# Mutations in a minibinder against a bacterial macro domain-containing protein

Target, a bacterial macro domain-containing protein: MIEAGTGDLLKADVEALVNAVNTEGVMGKGIALQFKQAFPGNFKAYKQACDRKEVRPGSMFVFDQKGLAGAPRYIINFPTKRHWRSPSRIEDVESGLVDLVRVIQELRISSIAVPALGCGNGGLSWSEVEPLITAALGNLEGVRLMLFAPAGESLR

Starting minibinder, 68 residues: SREELRAFAEARIDAIRDETMRKWGDDGADGPNGPPKPGSFESDSNDPEYRALEQAIEANRAMLIALD

Co-folded model of the target and the binder:
């Protein structure tokens, strides 16, 4: 089931939040900075993994908040940029979505908020990315998907 | 010790990242639902200062991997 996300993704009432990240350990501005400020434990783990080159395109970096009250259980860091100054590549979104499906199924995630992966600063268009997300995640049984389009755009 | 060298390399990476973010940290995202601003790309990859700082990060990462 796909819902249009509105308002602040970080405050969505879901089990898992997806954060679009680079592989260099920087959450410098925008949504990534908001994730750093809201979830400092996630940022620390992500940075340490990046410094050891353990965060790679095509693989999720999952941070388990271990059931903290009033917070999502999981922060799923989805690499969409190979460097914080580099554009996104559509093949990295595609391979990452395959691994995201694996993670959703392994962790039995039933609700997830997903941003416009690789759009805007990443340089990918929403018309390219939205079909990939909906094809990968839209038919997962028992999974509620809150999908947040770029500003000024909507779900199809 | 190995732990001291590891801590030194981690601290050095942090300091270099603070410098690169101070000078080039314009990824431009405007909020949780907005796209990142246009123009964050590797147009400055040939800047010698930028390249030197990136090389220093990679040297310290190589040290961390070797200490593991």
């Amino acid at each position: 089931m796909i819902e249009a996300g509105t308002g602040d993704l970080l405050k969505a009432d879901v089990e898992a939040l997806v954060n679009a990240v680079n592989t260099e350990g920087v959450m410098g501005k925008g949504i990534a900075l908001q994730f750093k400020q809201a979830f400092p434990g996630n940022f620390k783990a992500y940075k340490q993994a990046c410094d050891r080159k353990e965060v790679r395109p095509g693989s999720m970096f999952v941070f388990d908040q271990k059931g903290l009250a009033g917070a999502p259980r999981y922060i799923i860091n989805f690499p969409t940029k190979r460097h914080w100054r580099s554009p996104s590549r559509i093949e990295d979104v595609e391979s990452g979505l395959v691994d995201l499906v694996r993670v959703i199924q392994e962790l039995r995630i039933s609700s997830i908020a997903v941003p416009a992966l690789g759009c805007g600063n990443g340089g990918l268009s929403w018309s390219e990315v939205e079909p990939l997300i909906t094809a990968a995640l839209g038919n997962l049984e028992g999974v509620r998907l809150m999908l947040f389009a770029p500003a000024g755009e909507s779900l199809r | 010790s190995r732990e001291e060298l590891r801590a030194f390399a981690e601290a050095r990476i942090d300091a270099i990242r603070d410098e690169t973010m101070r000078k080039w940290g314009d990824d431009g995202a405007d909020g949780p639902n907005g796209p990142p601003k246009p123009g964050s790309f590797e147009s400055d990859s040939n800047d010698p200062e930028y390249r030197a700082l990136e090389q220093a990060i990679e040297a310290n990462r190589a040290m961390l991997i070797a200490l593991d």

The site on the target comprised a helical stretch bearing Lys47, Asp51 and Arg52, together with loop residues including Glu24, Val26, Lys29, Lys53, His83, Trp84 and Arg85. The binder met this highly charged surface with three helices and a long loop.

All structures and changes in binding described here were predicted, not measured. Each design was made from, and compared with, the best design so far. Mutations always refer to the binder.

## p.Thr20Ile/p.Tyr50Asn/p.Asp68Trp

The complex bearing p.Thr20Ile/p.Tyr50Asn/p.Asp68Trp was predicted to be looser than the starting one. In the binder, Tyr50 of helix 3 had hydrogen-bonded to target His83 and rested against Arg85, terminal Asp68 had paired with target Arg52, and Thr20 of helix 1 had grazed target Trp84. The mutant could not be placed reliably, and no single mutation could be blamed.

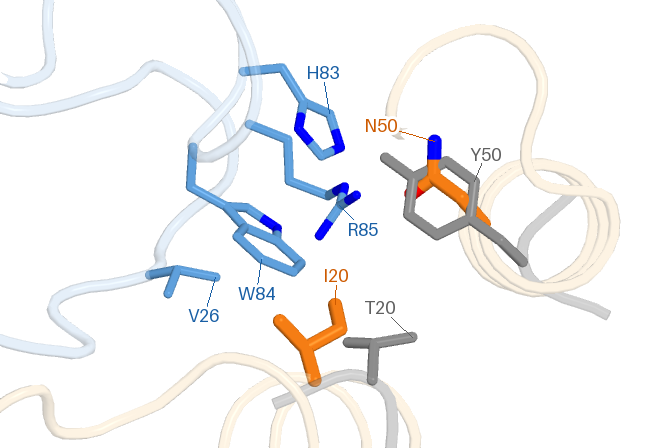
Mutations p.Tyr50Asn/p.Thr20Ile on the earlier pose, with old side chains gray, new ones orange, and target Val26, His83, Trp84 and Arg85 blue. Only one of the repeated predictions is pictured each time, with dashes for its possible hydrogen bonds; a bond that most other predictions lack is treated as absent in the text.

## p.Pro36Gln/p.Arg61Phe

In the model, p.Pro36Gln/p.Arg61Phe appeared to leave the binder worse at binding. Its loop residue Pro36 had only brushed target Asn121, whereas Arg61 in helix 3 had formed salt bridges with target Glu24 and Asp51 and a hydrogen bond to the Glu24 backbone. Phenylalanine could supply none of these, a possible explanation, although no dependable pose emerged.

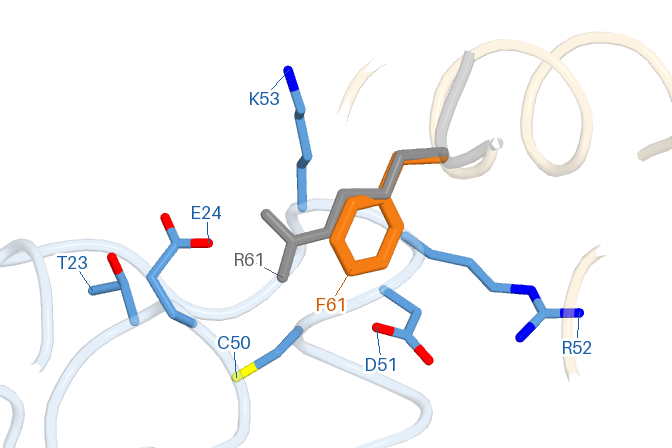
Mutation p.Arg61Phe on the earlier pose, beside target Glu24, Asp51, Arg52 and Lys53.

## p.Arg17Lys

By prediction, p.Arg17Lys probably left the binder holding the target less tightly. Arg17 in helix 1 had hydrogen-bonded to the target's Glu24 backbone, lain against Gly25 and Val26, and paired with Asp51, all close to the like charge of Lys47. The mutant's placement was uncertain, but lysine may have kept that repulsion while losing arginine's reach and hydrogen-bonding geometry.

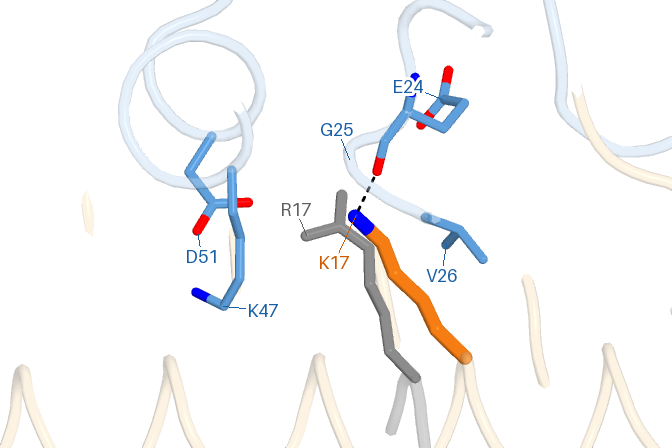
Mutation p.Arg17Lys with target Glu24, Gly25, Val26, Lys47 and Asp51.

## p.Asp27Phe/p.Lys37Gln/p.Ser40Thr

With the loop mutations p.Asp27Phe/p.Lys37Gln/p.Ser40Thr in place, the modelled binder plausibly bound about the same. Asp27 had skimmed target Gly28 and Lys29; in a shifted pose, Phe27 leaned on target Trp84 and Arg85. Binder position 40 lost its faint contact with Arg85, and position 37 remained unengaged. The added aromatic packing came with no net gain, so the starting design was retained.

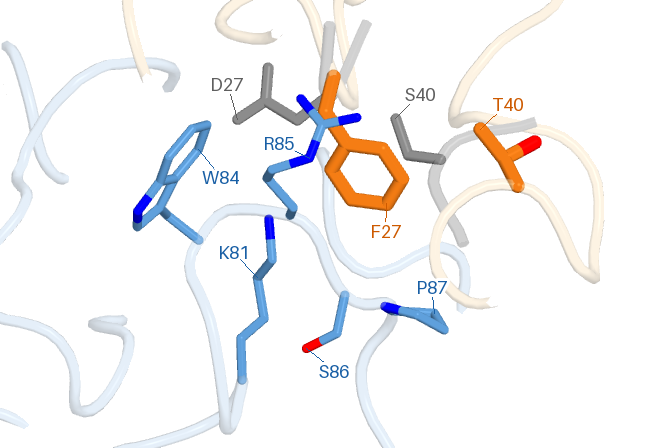
Mutations p.Asp27Phe/p.Ser40Thr near target Trp84, Arg85 and Ser86, with the old binder laid onto the new pose.

## p.Arg17Gln

The mutation p.Arg17Gln was classed by prediction as strongly affinity-enhancing. Glutamine kept the hydrogen bond to the target's Glu24 backbone and added one to Lys47. The pose shifted, costing the packing and salt bridge of Arg17, the contact of binder Met21 with target Val26, and the bridges from binder Asp26 and Arg61 to target Lys29 and Asp51, respectively.

Since glutamine outperformed both arginine and lysine, the likely benefit was a neutral hydrogen-bonding partner for Lys47 in place of a repelling charge. Gln17 was carried forward.

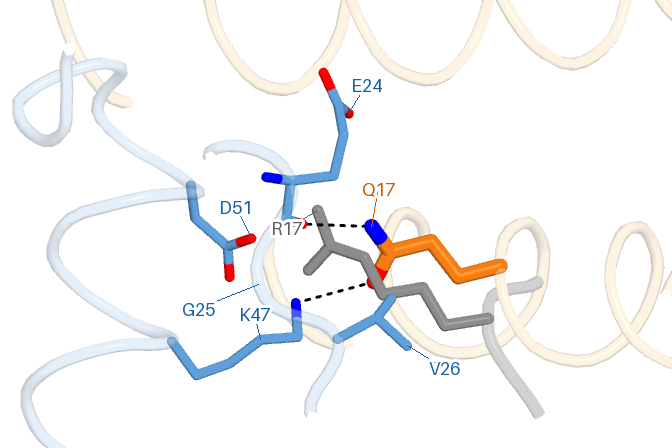
Mutation p.Arg17Gln with target Glu24, Gly25, Val26, Lys47 and Asp51.

## p.Trp24Gln/p.Pro35Leu

The complex bearing p.Trp24Gln/p.Pro35Leu was expected to be far looser than with the best design so far. In the binder's loop, Trp24 had made a backbone hydrogen bond to target Arg85, and Pro35 had sat against target Asn121. No trustworthy pose resulted. Perhaps the bulky ring or the rigid proline had helped hold the loop in shape.

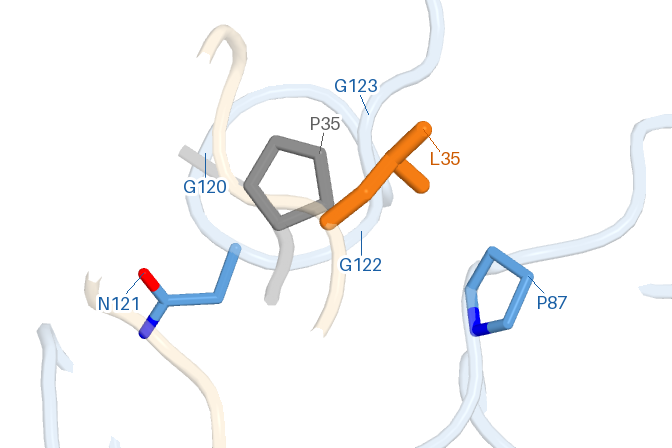
Mutation p.Pro35Leu near target Pro87, Gly120 and Asn121.

## p.Met21Phe/p.Asp30Asn/p.Arg61Tyr

In the model, p.Met21Phe/p.Asp30Asn/p.Arg61Tyr appeared to make binding much worse. Met21 in helix 1 had packed against target Trp84, and loop residue Asp30 had made only glancing contacts. Binder Arg61 had bonded to target Glu24 while lying along Asp51 and Lys53. Lost charge pairing or a poorly fitting ring could have been responsible, but the mutant's position remained unresolved.

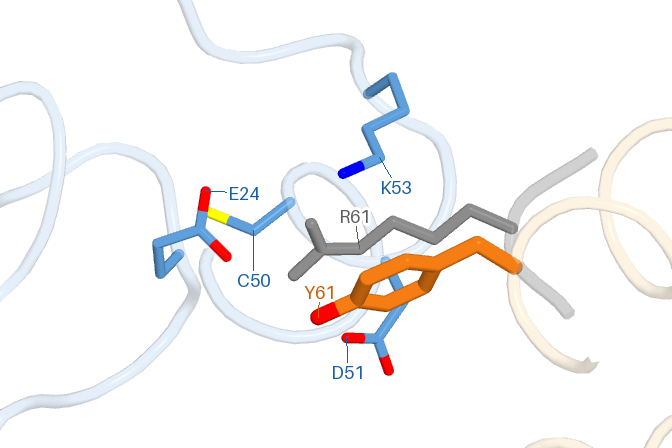
Mutation p.Arg61Tyr with target Glu24, Cys50, Asp51 and Lys53.

## p.Thr20Leu

As computed, p.Thr20Leu probably left binding about as tight as before. Leucine packed against target Trp84, which threonine had scarcely reached. Binder Glu54 and Arg61 regained bonds to target His83 and Asp51, respectively, while binder Ile65 lost its packing on target Lys53. These changes may have offset one another, and the design was not kept.

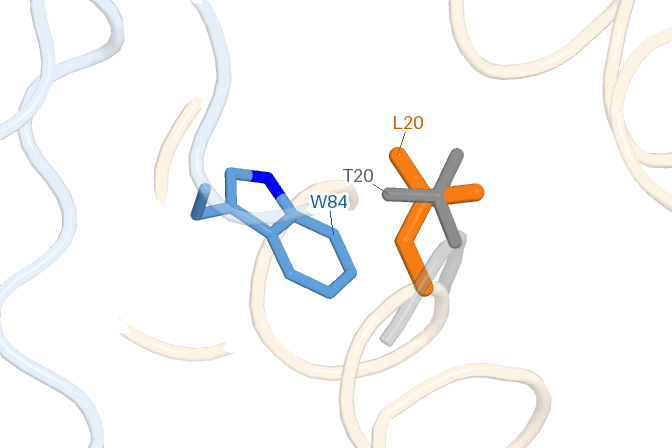
Mutation p.Thr20Leu beside target Trp84.

## p.Arg6Lys/p.Ala29Met

With p.Arg6Lys/p.Ala29Met in place, the modelled binder plausibly bound better. Arg6 in helix 1 had stood near the like charge of target Arg52, whereas Lys6 made no lasting contact. In the loop, Met29 replaced alanine's fleeting contacts with packing against target Arg85. Binder Met21, Tyr50 and Glu54 also engaged target Val26, Arg85 and His83, respectively. Either reduced repulsion or added packing could have helped, and both mutations were carried forward.

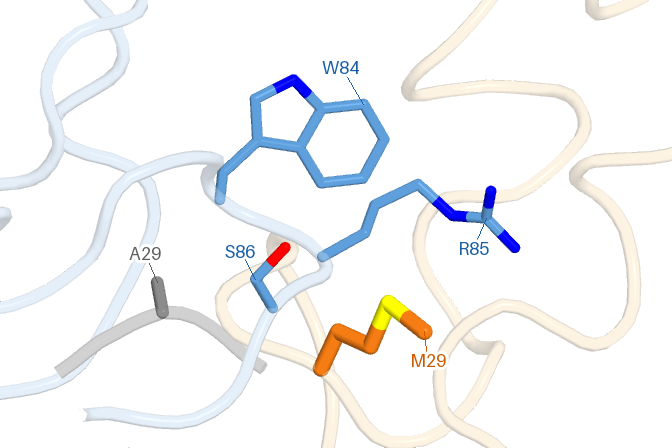
Mutation p.Ala29Met near target Trp84, Arg85 and Ser86, with the old binder laid onto the new pose.

## p.Thr20Leu/p.Gly25Pro/p.Met29Lys

The combination p.Thr20Leu/p.Gly25Pro/p.Met29Lys was predicted to be affinity-enhancing. Leu20 settled against target Trp84, position 25 exchanged a light touch on Trp84 for one on Arg85, and binder Lys29 gave up methionine's packing. The pose shifted, and target Arg85 lost binder Tyr50 but gained packing from Asp26, a salt bridge from Asp30 and a backbone hydrogen bond from Gly39.

Leu20 alone had been neutral in an earlier background, which suggested a contribution from the loop changes without isolating either. All three mutations were carried forward.

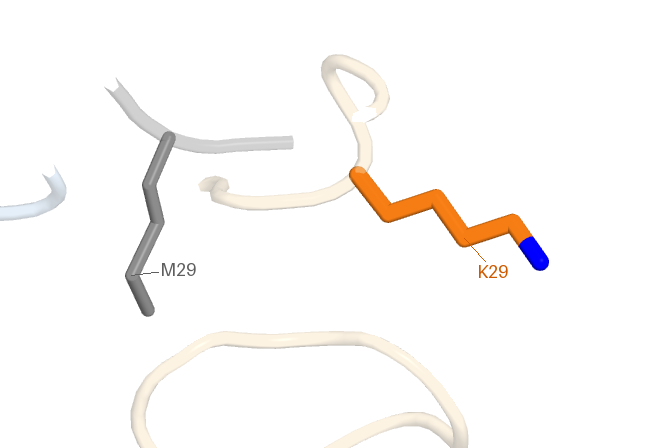
Mutation p.Met29Lys, with the old binder laid onto the new pose and no target residue near enough to draw.

## p.Phe41Asn/p.Arg61Ile/p.Leu64Met

The complex bearing p.Phe41Asn/p.Arg61Ile/p.Leu64Met was predicted to be much looser than with the best design so far. Phe41 in helix 2 had rested on target His83 and Arg85, and Leu64 in helix 3 on target Asp51 and Arg52. Isoleucine could not reproduce the bonds from binder Arg61 to target Glu24. With several contacts altered and no reliable pose, the causes could not be separated.

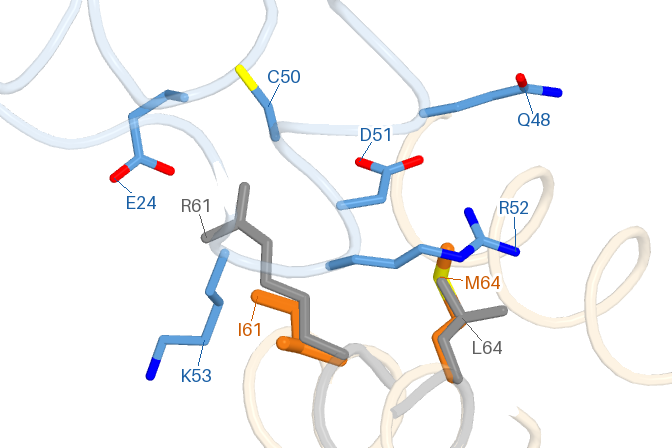
Mutations p.Arg61Ile/p.Leu64Met on the earlier pose, beside target Glu24, Asp51, Arg52 and Lys53.

## p.Met21Glu/p.Phe41Pro/p.Ile65Arg

In the model, p.Met21Glu/p.Phe41Pro/p.Ile65Arg appeared to leave the binder far worse at binding. Glu21 kept target Val26 but lost Trp84, and Pro41 kept target Arg85 but lost His83. In helix 3, Arg65 merely grazed target Arg52 and Lys53, against which isoleucine had packed. Thinner nonpolar packing offered a likely explanation, and a regained bridge from binder Arg61 to target Asp51 did not compensate.

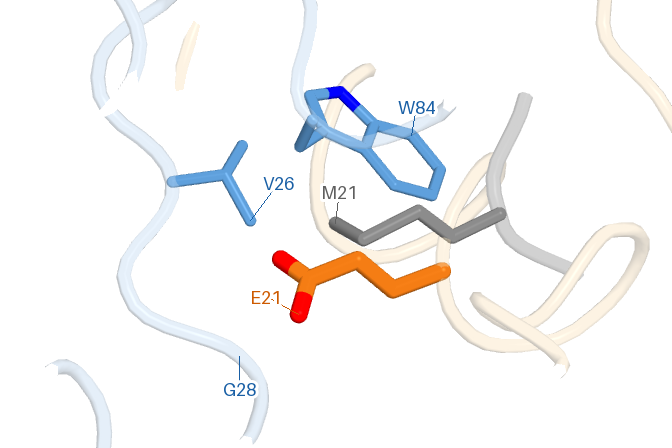
Mutation p.Met21Glu with target Val26, Gly28 and Trp84.

## p.Leu64Thr

By prediction, p.Leu64Thr probably left the binder holding the target far less tightly. Leucine's packing against target Asp51 and Arg52 gave way to a hydrogen bond to the Asp51 backbone. Binder Glu10 and Asp68 also came near the like charges of target Asp51 and Glu54, respectively. This single mutation suggested that even charged residues can be better served by nonpolar bulk against their carbon atoms than by an extra polar bond.

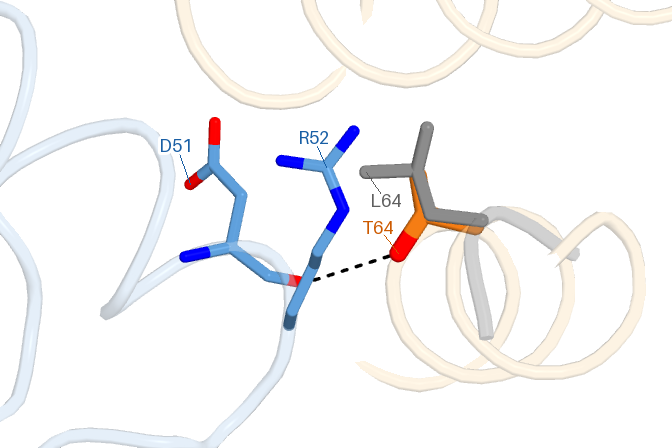
Mutation p.Leu64Thr beside target Asp51 and Arg52.

## p.Asn60Leu

With p.Asn60Leu in place, the modelled binder plausibly bound much as before. Neither side chain at this helix 3 position steadily touched the target. Elsewhere, target Arg85 traded bonds with binder Asp30 and Gly39 for one with Ser40, and binder Arg61 paired with target Asp51 but neared Lys47. The mutation was not retained.

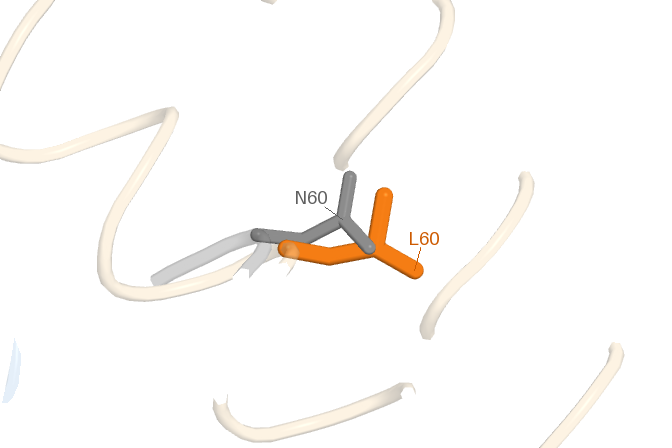
Mutation p.Asn60Leu, with no target residue near enough to draw.

## p.Asp14Tyr/p.Phe41Gln/p.Tyr50Thr

The combination p.Asp14Tyr/p.Phe41Gln/p.Tyr50Thr was classed by prediction as strongly affinity-reducing. In helix 1, Tyr14 lost aspartate's salt bridge to target Lys47. Gln41 hydrogen-bonded to target Ser86 instead of covering His83 and Arg85, and Thr50 lost a marginal contact with His83. The pose shifted and, despite some new contacts, binder Asp26 and Asp30 lost their bridges to target Lys29 and Arg85. Any of these losses may have contributed.

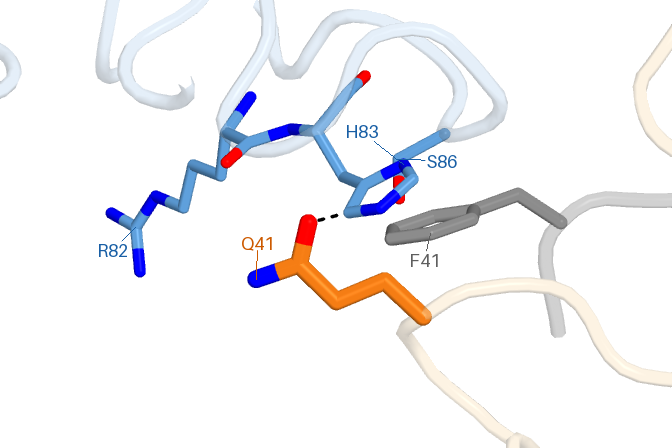
Mutation p.Phe41Gln near target Arg82, His83 and Ser86, with the old binder laid onto the new pose.

## p.Glu54Arg/p.Glu58Arg

The complex bearing p.Glu54Arg/p.Glu58Arg was expected to be far looser than with the best design so far. In binder helix 3, Glu54 had hardly touched target His83, and Arg54 gained a salt bridge to target Glu24. However, Arg58 lost glutamate's bridge to target Lys53, and binder Arg61 stopped packing on that lysine. The charge reversals may have made this helix too positive for its basic neighbour.

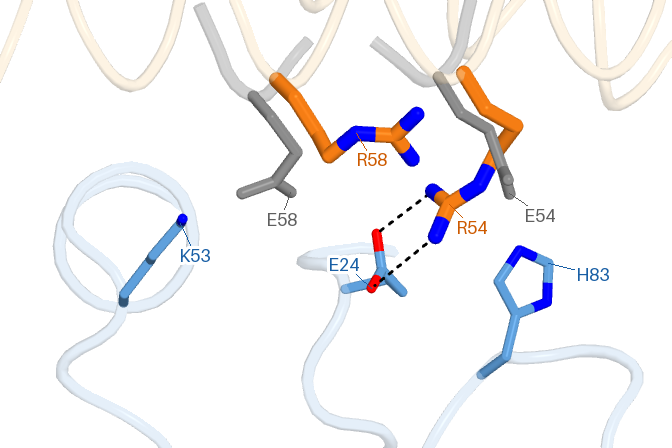
Mutations p.Glu54Arg/p.Glu58Arg with target Glu24, Lys53 and His83.

## p.Glu10Asn/p.Asp14Phe/p.Arg61Pro

In the model, p.Glu10Asn/p.Asp14Phe/p.Arg61Pro appeared to make binding far worse. Binder Glu10, Asp14 and Arg61 had formed salt bridges with target Arg52, Lys47 and Glu24, respectively. The replacements were all uncharged, and proline may also have distorted helix 3, though no credible pose was available to check this.

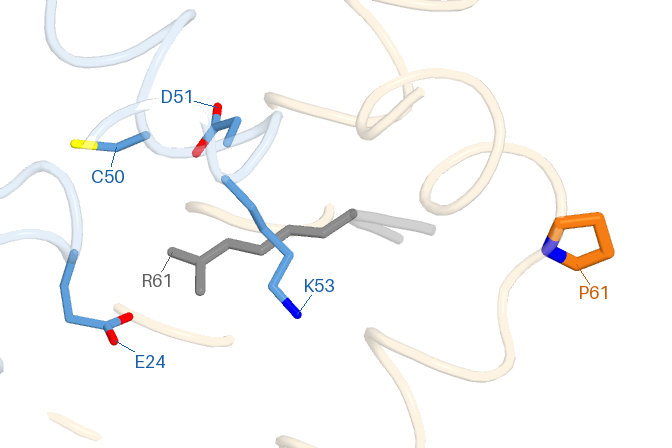
Mutation p.Arg61Pro on the earlier pose, beside target Glu24, Cys50, Asp51 and Lys53.

## The best design and what the target favored

The best design overall carried p.Arg6Lys/p.Arg17Gln/p.Thr20Leu/p.Gly25Pro/p.Ala29Lys. It was predicted to bind far better than the starting design, and its interface was modelled with confidence.

Final sequence: SREELKAFAEARIDAIQDELMRKWPDDGKDGPNGPPKPGSFESDSNDPEYRALEQAIEANRAMLIALD

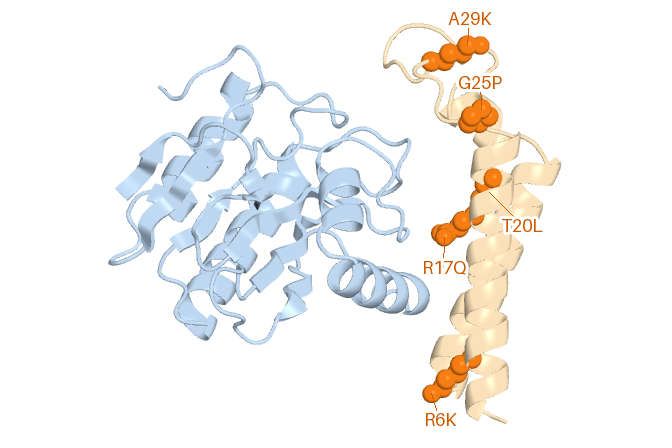
The whole final complex, with the target pale blue, the binder pale orange and side chains differing from the start as orange spheres.

The clearest preferences came from single mutations. At binder position 17, the predictions favored neutral, hydrogen-bonding glutamine over a positive charge beside target Lys47. At position 64, they favored leucine over small, polar threonine against target Asp51 and Arg52.

Combined mutations gave less direct support for nonpolar side chains at binder Met21, Phe41 and Ile65, which covered the target's Val26 and Trp84, His83 and Arg85, and Arg52 and Lys53, respectively. Every design that replaced binder Arg61, the partner of target Glu24, fared worse, although that residue was never changed alone. The favored binder also met the target's basic residues with acids: Glu10 and Asp68 for Arg52, Asp14 for Lys47, Glu58 for Lys53, Asp26 for Lys29, and Asp30 and Asp44 for Arg85.

The predictions thus favored matched charges around close nonpolar packing, with the binder's loop gathered about target Arg85. They argued against trading that packing for polar side chains, or reversing the charges at binder positions 54 and 58 together, even when a new hydrogen bond or salt bridge appeared in return.